Antibody side chains at the surface of an actinomycete HU protein

A proline in a short loop between two helices marked the site, lying against two tyrosines and an aspartate of the antibody's heavy chain. It belonged to the target, an HU family DNA-binding protein from Actinomycetes. None of the antibody Fv variants compared here was made or assayed, so their structures and effects on binding are all predictions.

Target sequence: MAMAQQRRISKREFIARVAARSGMPTKTVSSVYEGIFDELTSAVSNGETVVLTSFGRFYRQAHKGHKVRFGKSDVDDYPVLKFSASRSVNRHLDSDEELGESKVGAGDETMPAVS

Starting Fv: VH: EVQLVQSGAEVKKPGASVKVSCKASGYDFTDYAMHWVRQAPGQGLEWIGYILVDIGKATYARKFQGRVTMTADTSTSTVYMELSSLRSEDTAVYYCARPYYGYPNALGYWGQGTLVTVSS VL: DVQVTQSPSSLSASVGDRVTITCRSSQSLESFFGKNALSWYLHKPGKAPQLLIYEASNRASGVPDRFSGSGSGTDFTLTISSLQPEDFATYYCQQRYGSTYTFGQGTKVEIK

Predicted complex (target, then binder):
């Protein structure tokens, strides 16, 4: 049986793991992390779509408010942040420890942006 | 200058525990994970685990799960590795190691090593 | 845990020889962005391991250019283009998969 209890990774743990992976100090990663999400939020709030090539896109979507009747105040539409993952991300999530297709540069596989 | 200074050699009997310390200096202690690696006589390097010093959370190699505990004391800039239920196969030099700045997934700074001898 | 296997376990060579050491992982080490978390170390008795190569092919600062790394996915190679007297040592590859690290068993390069 797969581990039934899903482990959760806090912001602090995630930042520490990114630091360990990248070779950057945890304080540096924390600062960049906040910059990434502040910029993402700002751009999306201004109606822009943030396209992270080969990963996905972030955009705002108006969530439909609803009208209430009989003199009550309406609930206005409100913005919601949405994320749509790329096909490349989903293919990567599907890959596993079977050393098949992910070892070979299959023609239909879109490699992530070179980083 | 980054320095990792480890505690001295230990001699232990089978079934005992050992706690090795690694005192760090020359950098911001919570900025980097600390790894532990050992080398038994005539054997290669073996990764034991690391501790994310900032949050005190460790990850261990499967072989050591249940026998090893890593802790960090930020007030003294010291990491500890405790290995329990010792056997003769645990005789080794134990190293703490820290990642290099800017070299992903690579260990650059190593302590001087601590010999742990387990003998009946 | 993902395992890495080095080949050969030992070799004898003369100064000036080209030396090739391979490391094979049981799982692909290639990340989503095409990075391979595979490092090579040189280790001499009585000294700490010295990093030579990180991310499969990048030389660490101060490492002579006779050392080169290559490979991706599961198969990686360390090449020493012209062996020098100071290069007789044991070489280890080291990988990261997920949050765990694994060293290869080592390759001892001995003087012929």
């Amino acid at each position: 049986m797969a581990m039934a209890q899903q482990r959760r990774i806090s912001k602090r743990e995630f930042i520490a793991r990114v630091a360990a992976r990248s070779g950057m100090p945890t304080k540096t990663v924390s600062s960049v992390y906040e910059g990434i999400f502040d910029e993402l939020t700002s751009a999306v709030s201004n109606g822009e779509t943030v396209v992270l090539t080969s990963f996905g896109r972030f955009y705002r979507q108006a969530h439909k408010g609803h009208k209430v009747r009989f003199g009550k105040s309406d609930v206005d539409d409100y913005p919601v942040l949405k994320f749509s993952a790329s096909r490349s991300v989903n293919r990567h999530l599907d890959s596993d420890e079977e050393l098949g297709e992910s070892k070979v540069g299959a023609g239909d596989e879109t490699m992530p942006a070179v980083s | 200058e980054v320095q990792l200074v480890q505690s001295g050699a230990e001699v232990k009997k089978p079934g005992a525990s050992v706690k090795v310390s690694c005192k760090a200096s020359g950098y911001d202690f919570t900025d980097y994970a600390m790894h532990w690696v050992r080398q038994a006589p005539g054997q290669g390097l073996e990764w034991i685990g690391y501790i994310l010093v900032d949050i005190g959370k460790a990850t261990y190699a499967r072989k050591f799960q249940g026998r090893v505990t890593m802790t960090a004391d930020t007030s003294t800039s010291t990491v500890y590795m405790e290995l329990s239920s010792l056997r003769s196969e645990d005789t080794a030099v134990y190293y703490c190691a820290r990642p290099y700045y800017g070299y992903p997934n690579a260990l650059g700074y190593w302590g001087q090593g601590t010999l742990v001898t387990v003998s009946s | 845990d993902v395992q890495v296997t080095q080949s050969p376990s030992s070799l004898s060579a003369s100064v000036g020889d080209r030396v090739t050491i391979t490391c094979r992982s049981s799982q692909s080490l290639e990340s989503f962005f095409g990075k391979n978390a595979l490092s090579w170390y040189l280790h001499k008795p009585g000294k700490a391991p010295q990093l030579l190569i990180y991310e499969a092919s990048n030389r660490a600062s101060g490492v002579p250019d006779r050392f080169s790394g290559s490979g991706s996915g599961t198969d990686f190679t360390l090449t020493i283009s012209s062996l020098q007297p100071e290069d007789f040592a044991t070489y280890y590859c080291q990988q990261r998969y997920g949050s765990t690290y694994t060293f290869g068993q080592g390759t001892k390069v001995e003087i012929k």

Numbering runs sequentially along each chain and follows no antibody scheme. In the starting model, that proline, target Pro25, met heavy Asp31, Tyr32 and Tyr101. CDR-H2 lay along the target helix bearing Arg12, Glu13 and Ala16, while CDR-L1 reached a separate patch around target Phe55. Each mutant was built on and compared with the incumbent, the best design up to that point.

Heavy Leu52→Glu/Tyr100→Leu was predicted to weaken binding and was set aside. Heavy Leu52 had rested on target Ala16, whereas heavy Tyr100 had only grazed target Gly23. The mutant could not be placed reliably on the target, so its new contacts were unknown. A carboxylate is plausibly a poor partner for an alanine methyl group, although either swap could have been responsible.

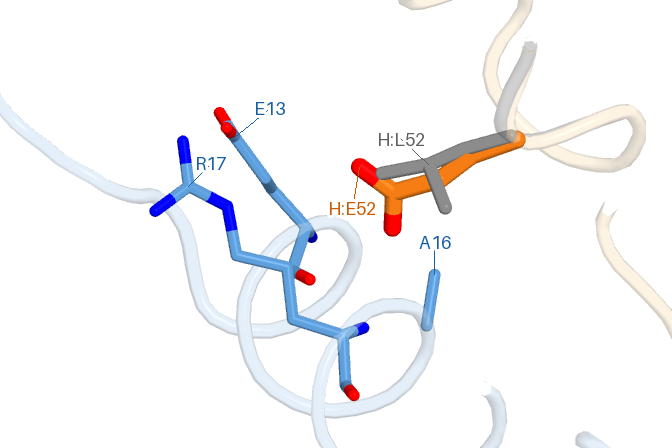
Heavy Leu52→Glu is laid onto the incumbent's pose, with the old side chain gray, the new one orange, and target Glu13, Ala16 and Arg17 blue. Only one of the repeated predictions is pictured each time, with dashes for its possible hydrogen bonds; the text follows the consensus of the predictions, so the two can differ.

Heavy Asp28→Ala/light Gln27→Leu was predicted to be damaging, and no dependable model of the complex emerged. Alanine could not keep the salt bridge from heavy Asp28 to target Lys27. Light Gln27 had brushed target Glu97, Glu98 and Leu99, a largely acidic stretch that may suit an amide better than a hydrocarbon. The two effects were not separated.

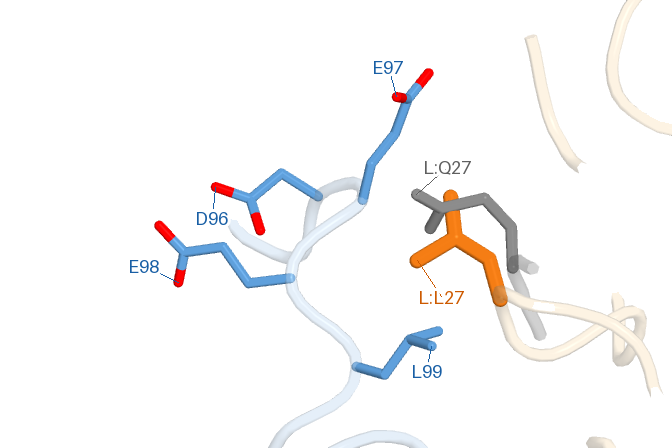
Light Gln27→Leu is overlaid on the incumbent's pose beside target Asp96, Glu97, Glu98 and Leu99.

The single swap light Phe32→Leu weakened predicted binding. The CDR-L1 ring had lain against target Ser54, Phe55, Ser88, Val89 and His92, where a loop, a strand and a helix came together. Leucine is also hydrophobic but offers less surface, which may have mattered in this background. Its own placement was uncertain.

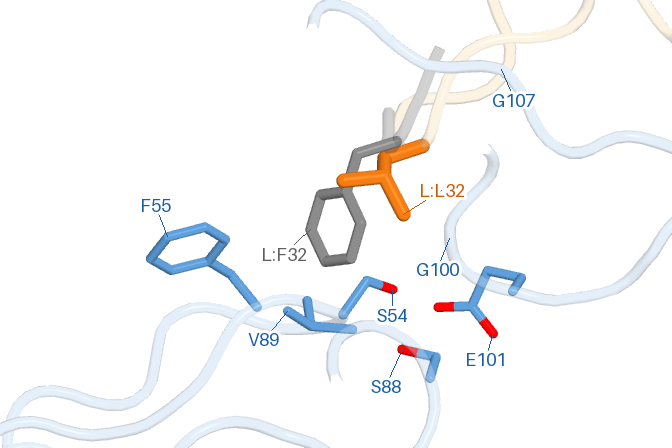
Light Phe32→Leu is shown with target residues including Ser54, Phe55, Ser88 and Val89.

For light Ser28→Arg/Ser99→Thr, the prediction was weaker binding. Light Ser28 had made no lasting contact, and light Ser99 in CDR-L3 had only skimmed target Arg17. Both replacements added bulk and one added charge, but the mutant's position on the target was unresolved, and the contacts did not explain the loss.

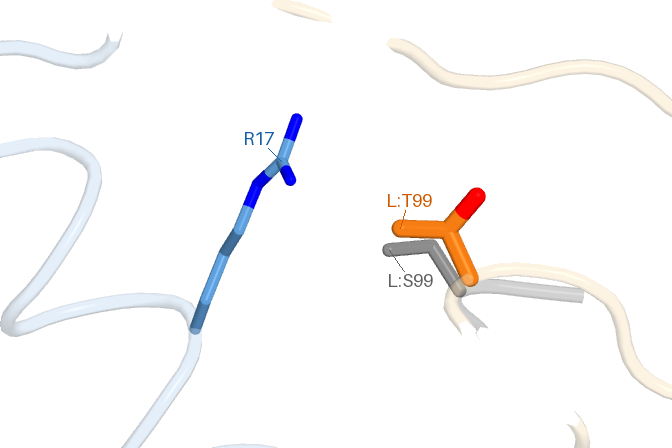
Light Ser99→Thr is superposed on the incumbent's pose near target Arg17.

Light Lys35→Asp/Arg96→Asn was predicted to be tolerated, with no gain to displace the incumbent. Neither residue at light position 35 held on to the target. Light Arg96 had leaned on target Arg21, bringing two positive charges together, and asparagine gave up that contact. Heavy Pro104 also lost its packing against target Ser22. Relief of repulsion may have offset the lost surface.

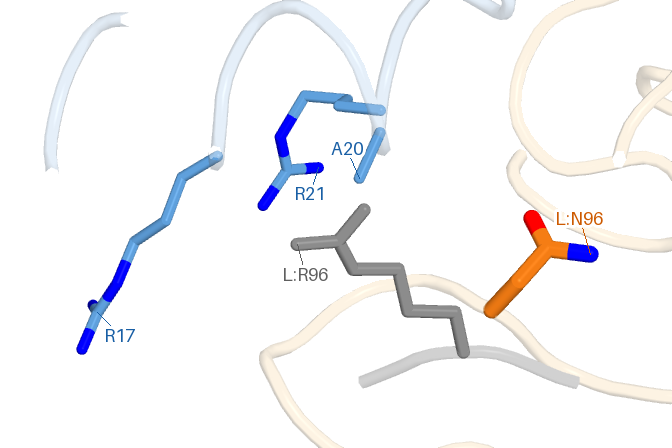
Light Arg96→Asn appears with target Arg17, Ala20 and Arg21.

Heavy Tyr32→Ala was predicted to be damaging. This CDR-H1 tyrosine had packed against target Pro25, a common pairing in which an aromatic ring accepts the weakly polarized C–H groups of proline. A methyl group probably could not replace that surface, and the mutant settled into no trustworthy binding mode.

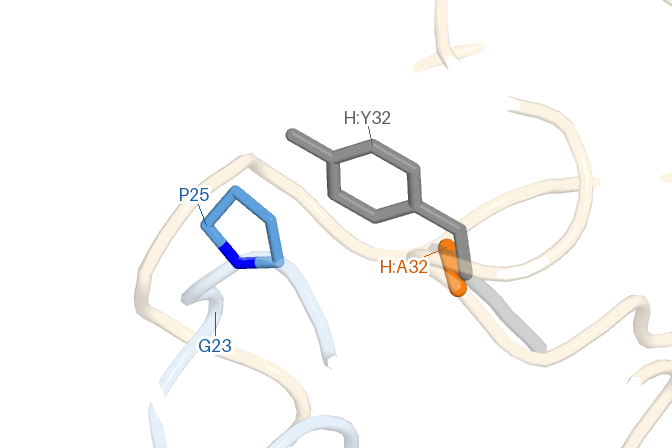
Heavy Tyr32→Ala is laid onto the incumbent's pose next to target Gly23 and Pro25.

Heavy Ile55→Leu/light Phe32→Leu was predicted to weaken binding, leaving the starting design as the incumbent. Heavy Ile55 had packed against target Arg12 and Glu13, and moving its branch point may have spoiled that fit. However, the new arrangement was uncertain, and the light swap, at the target Phe55 patch, had been unfavorable alone, so no separate cost could be assigned to heavy Leu55.

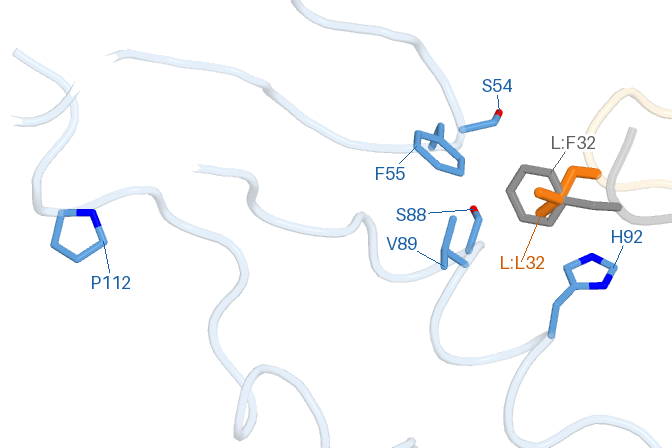
Light Phe32→Leu is drawn among target Ser54, Phe55, Ser88, Val89, His92 and Pro112.

Light Phe32→Leu/Tyr97→Lys was predicted to strengthen binding greatly, and this mutant became the incumbent. Light Leu32 kept the contacts with target Ser54, Phe55, Ser88 and Val89, though not His92. Light Tyr97 had grazed target Glu97, while the lysine found no steady partner. Since leucine alone had been damaging, the lysine made the difference in that background, but direct contacts did not show how. Longer-range attraction to the acidic stretch around target Glu97 was one possibility. Whether leucine itself helped once the lysine was present remained unknown.

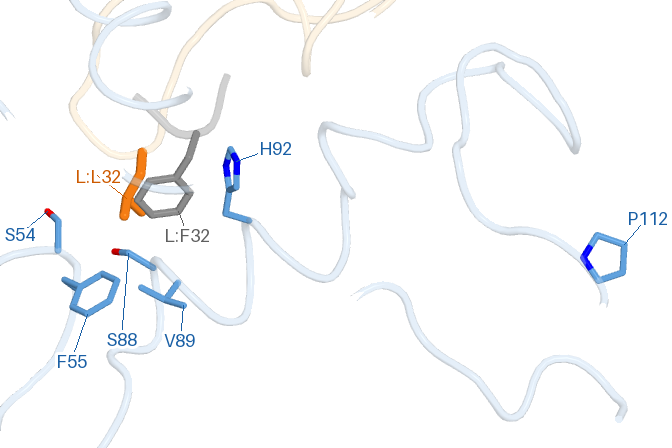
Light Phe32→Leu is seen against target Ser54, Phe55, Ser88, Val89, His92 and Pro112.

With light Leu32→Met/Tyr101→Phe, predicted binding weakened sharply and the complex became ill-defined. Methionine put a longer, more flexible chain where leucine had fitted against target Phe55 and Val89. Phenylalanine removed the hydroxyl of light Tyr101, a residue in marginal contact with target Ala20. A poorer hydrophobic fit, the missing hydroxyl or both could have caused the decline.

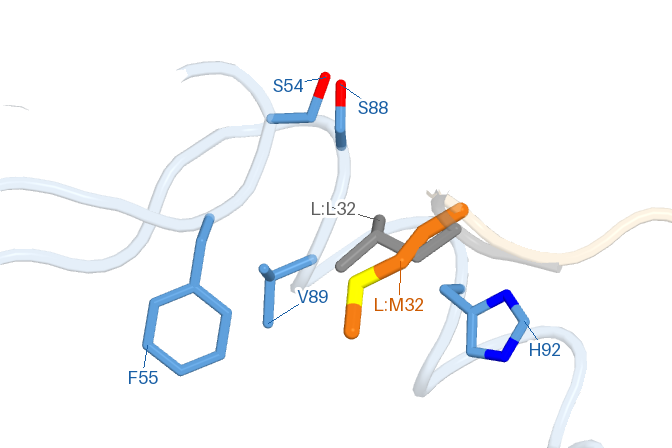
Light Leu32→Met is overlaid on the incumbent's pose with target Ser54, Phe55, Ser88, Val89 and His92.

Heavy Pro104→Asn was predicted to be severely damaging. The proline had sat against target Ser22, and no reliable contacts could be assigned to the asparagine. Because proline restricts its own backbone, it may also have shaped CDR-H3 for the main-chain hydrogen bond between heavy Gly102 and target Gly23. A flexible, polar residue would supply neither the restraint nor the same packing surface.

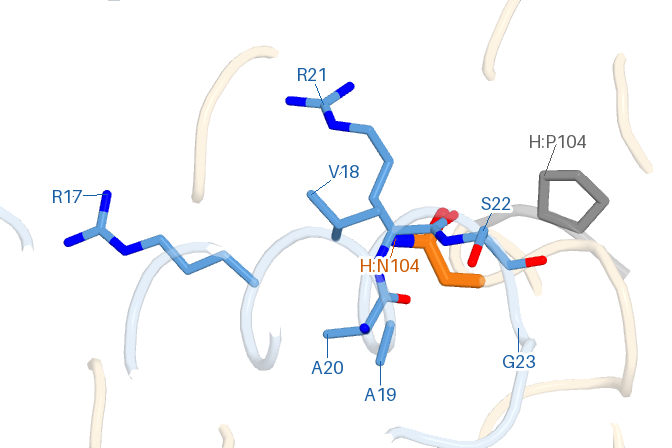
Heavy Pro104→Asn is superposed on the incumbent's pose along target residues Arg17 to Gly23.

Heavy Asp28→Pro/light Lys97→Asp was predicted to weaken binding greatly, and its orientation on the target was left in doubt. Proline removed the carboxylate that had paired with target Lys27, as alanine had earlier. Light Lys97 had no steady contact to lose, but reversing its charge could have repelled the acidic stretch around target Glu97. Neither explanation was tested alone.

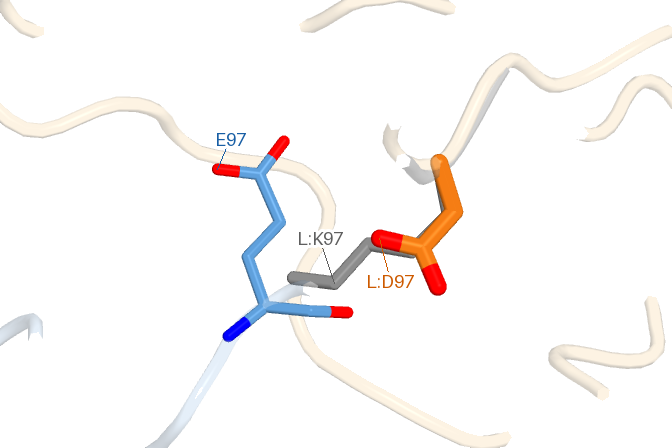
Light Lys97→Asp is laid onto the incumbent's pose near target Glu97.

Heavy Asp54→Glu/Tyr103→Gln was predicted to be advantageous, and both swaps passed into the incumbent. Like the aspartate, heavy Glu54 packed against target Thr26 and hydrogen-bonded through its backbone to target Arg12, but the salt bridge to that arginine disappeared. Heavy Gln103 brushed target Ser22 and Gly23 as tyrosine had, and heavy Pro99 newly reached target Gly23. A small resettling of CDR-H3 may have outweighed the lost ion pair, though neither swap could be credited individually.

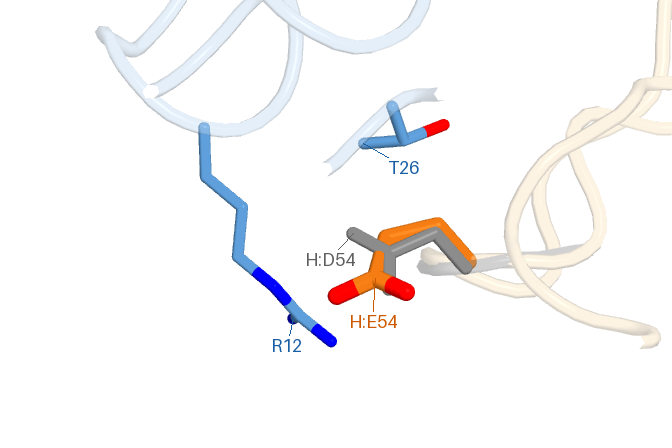
Heavy Asp54→Glu is shown beside target Arg12 and Thr26.

Heavy Ala33→Leu/Tyr101→Lys brought a large predicted weakening, with no dependable bound structure. Heavy Tyr101 had covered target Met24 and Pro25, a nonpolar surface likely to prefer a ring to a flexible, charged chain. Heavy Ala33 had been just within reach of target Ala20, where leucine may have caused crowding.

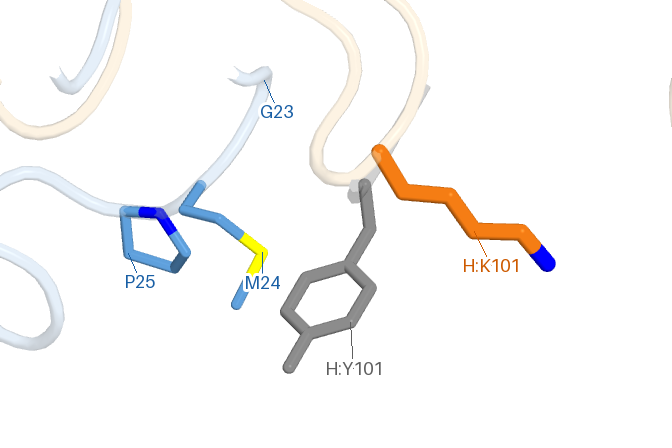
Heavy Tyr101→Lys is overlaid on the incumbent's pose with target Gly23, Met24 and Pro25.

Heavy Ala33→Ile/Ile55→Gln was predicted to be highly damaging, and its contacts could not be established. Bulk was again added near target Ala20, while a polar amide replaced the hydrocarbon that had lain along target Arg12 and Glu13. Both enlargements of heavy Ala33 were consistent with a tight space, but each came with another swap capable of doing harm.

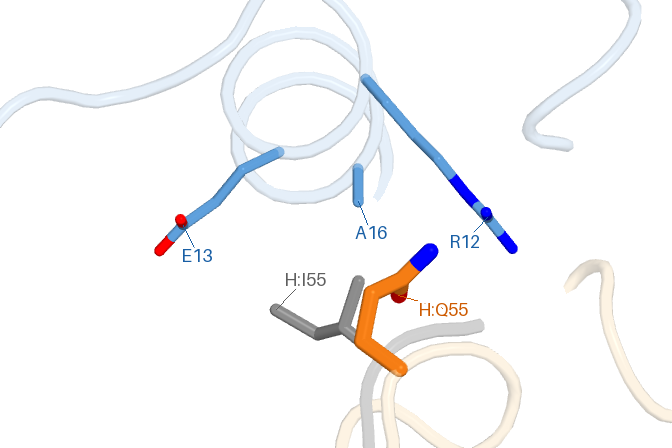
Heavy Ile55→Gln appears with target Arg12, Glu13 and Ala16.

For heavy Gln103→His/light Lys97→Val, much weaker binding was predicted. Heavy Gln103 had only skimmed target Ser22 and Gly23, light Lys97 had no regular partner, and the mutant could not be positioned with confidence. The contacts therefore offered little explanation, although the result fitted the idea that positive charge at light position 97 was useful.

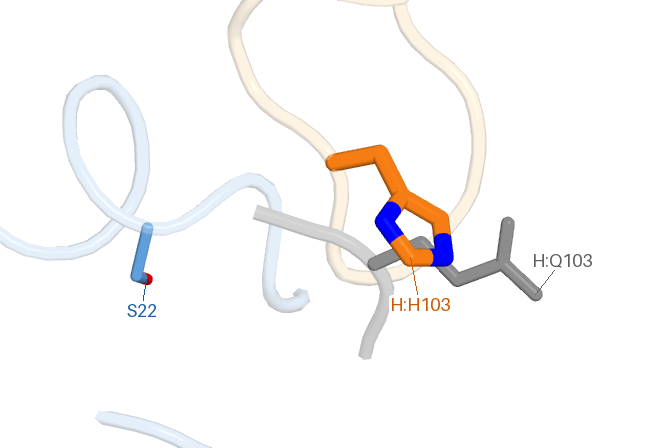
Heavy Gln103→His is drawn next to target Ser22.

Heavy Gln103→Tyr/light Arg96→Ala was predicted to be neutral, so the incumbent stayed. The restored tyrosine touched target Ser22 and Gly23 as lightly as glutamine had. Alanine, like asparagine before it, gave up both the packing and the like-charge approach to target Arg21. Unless the swaps masked each other, neither replaced side chain was essential.

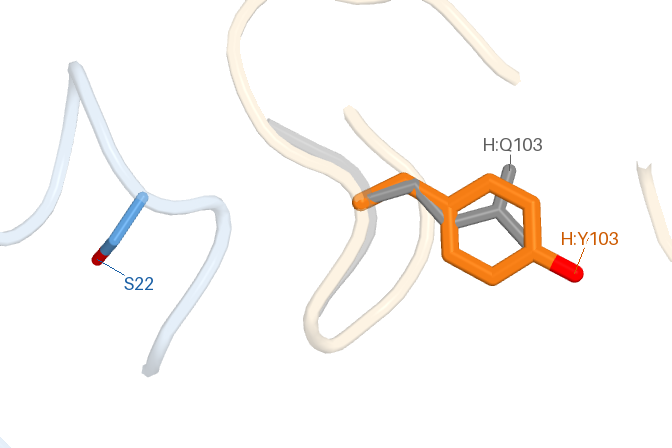
Heavy Gln103→Tyr is shown near target Ser22.

Heavy Pro99→Leu was predicted to strengthen binding and was carried forward. Leucine lay against target Gly23 as proline had, and the contacts changed elsewhere. Heavy Gln103 gained a main-chain hydrogen bond with target Ser22, while heavy Asn105 lost one with target Arg21. Heavy Ile55 reached target Ala16, and light Leu32 reached target His92. A larger side chain on a freer backbone may have let CDR-H3, and with it the whole Fv, seat more closely.

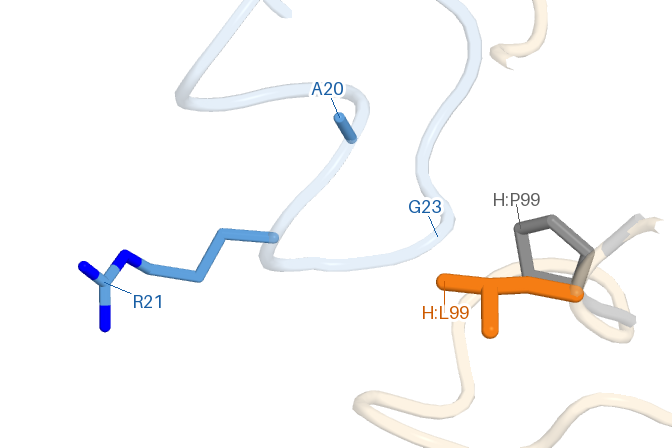
Heavy Pro99→Leu is seen with target Ala20, Arg21 and Gly23.

The best design overall combined heavy Asp54→Glu/Pro99→Leu/Tyr103→Gln with light Phe32→Leu/Tyr97→Lys. It was predicted to bind far better than the start, and its interface was modelled with moderate confidence.

Final Fv: VH: EVQLVQSGAEVKKPGASVKVSCKASGYDFTDYAMHWVRQAPGQGLEWIGYILVEIGKATYARKFQGRVTMTADTSTSTVYMELSSLRSEDTAVYYCARLYYGQPNALGYWGQGTLVTVSS VL: DVQVTQSPSSLSASVGDRVTITCRSSQSLESLFGKNALSWYLHKPGKAPQLLIYEASNRASGVPDRFSGSGSGTDFTLTISSLQPEDFATYYCQQRKGSTYTFGQGTKVEIK

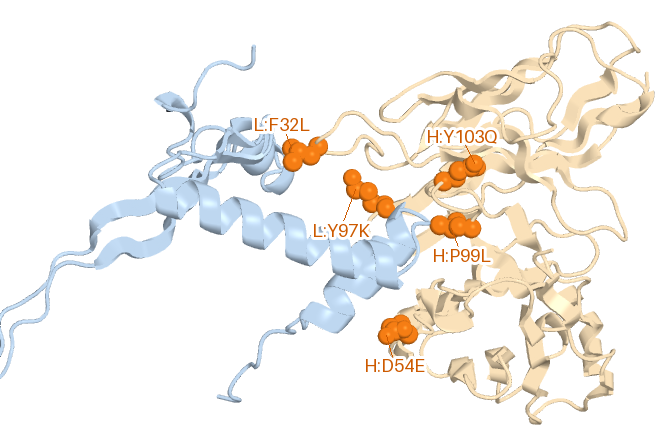
The whole final complex is shown with the target pale blue, the binder pale orange and the side chains that differ from the start as orange spheres.

The predictions favored a binder that enclosed the target segment from Ser22 to Lys27. That meant aromatic rings at heavy 32 and 101 around target Pro25, acids at heavy 28 and 31 facing target Lys27, and a CDR-H3 backbone bonded to target Ser22 and Gly23. Single swaps gave the clearest support to heavy Tyr32, Leu99 and Pro104, so proline was preferred at one point in CDR-H3 and better replaced at another.

Along the neighboring target helix, the favored design kept aliphatic residues at heavy 52 and 55, a small one at heavy 33, and heavy Lys57 paired with target Glu13. The patch around target Phe55 and Val89 took a hydrophobic residue at light 32, where leucine did well only alongside light Lys97. Light Arg96 and the salt bridge to target Arg12 appeared dispensable. Largely on the evidence of paired swaps, the predictions argued against polar groups at the nonpolar contacts, bulk at heavy 33, and loss of the charge at heavy 28 or light 97.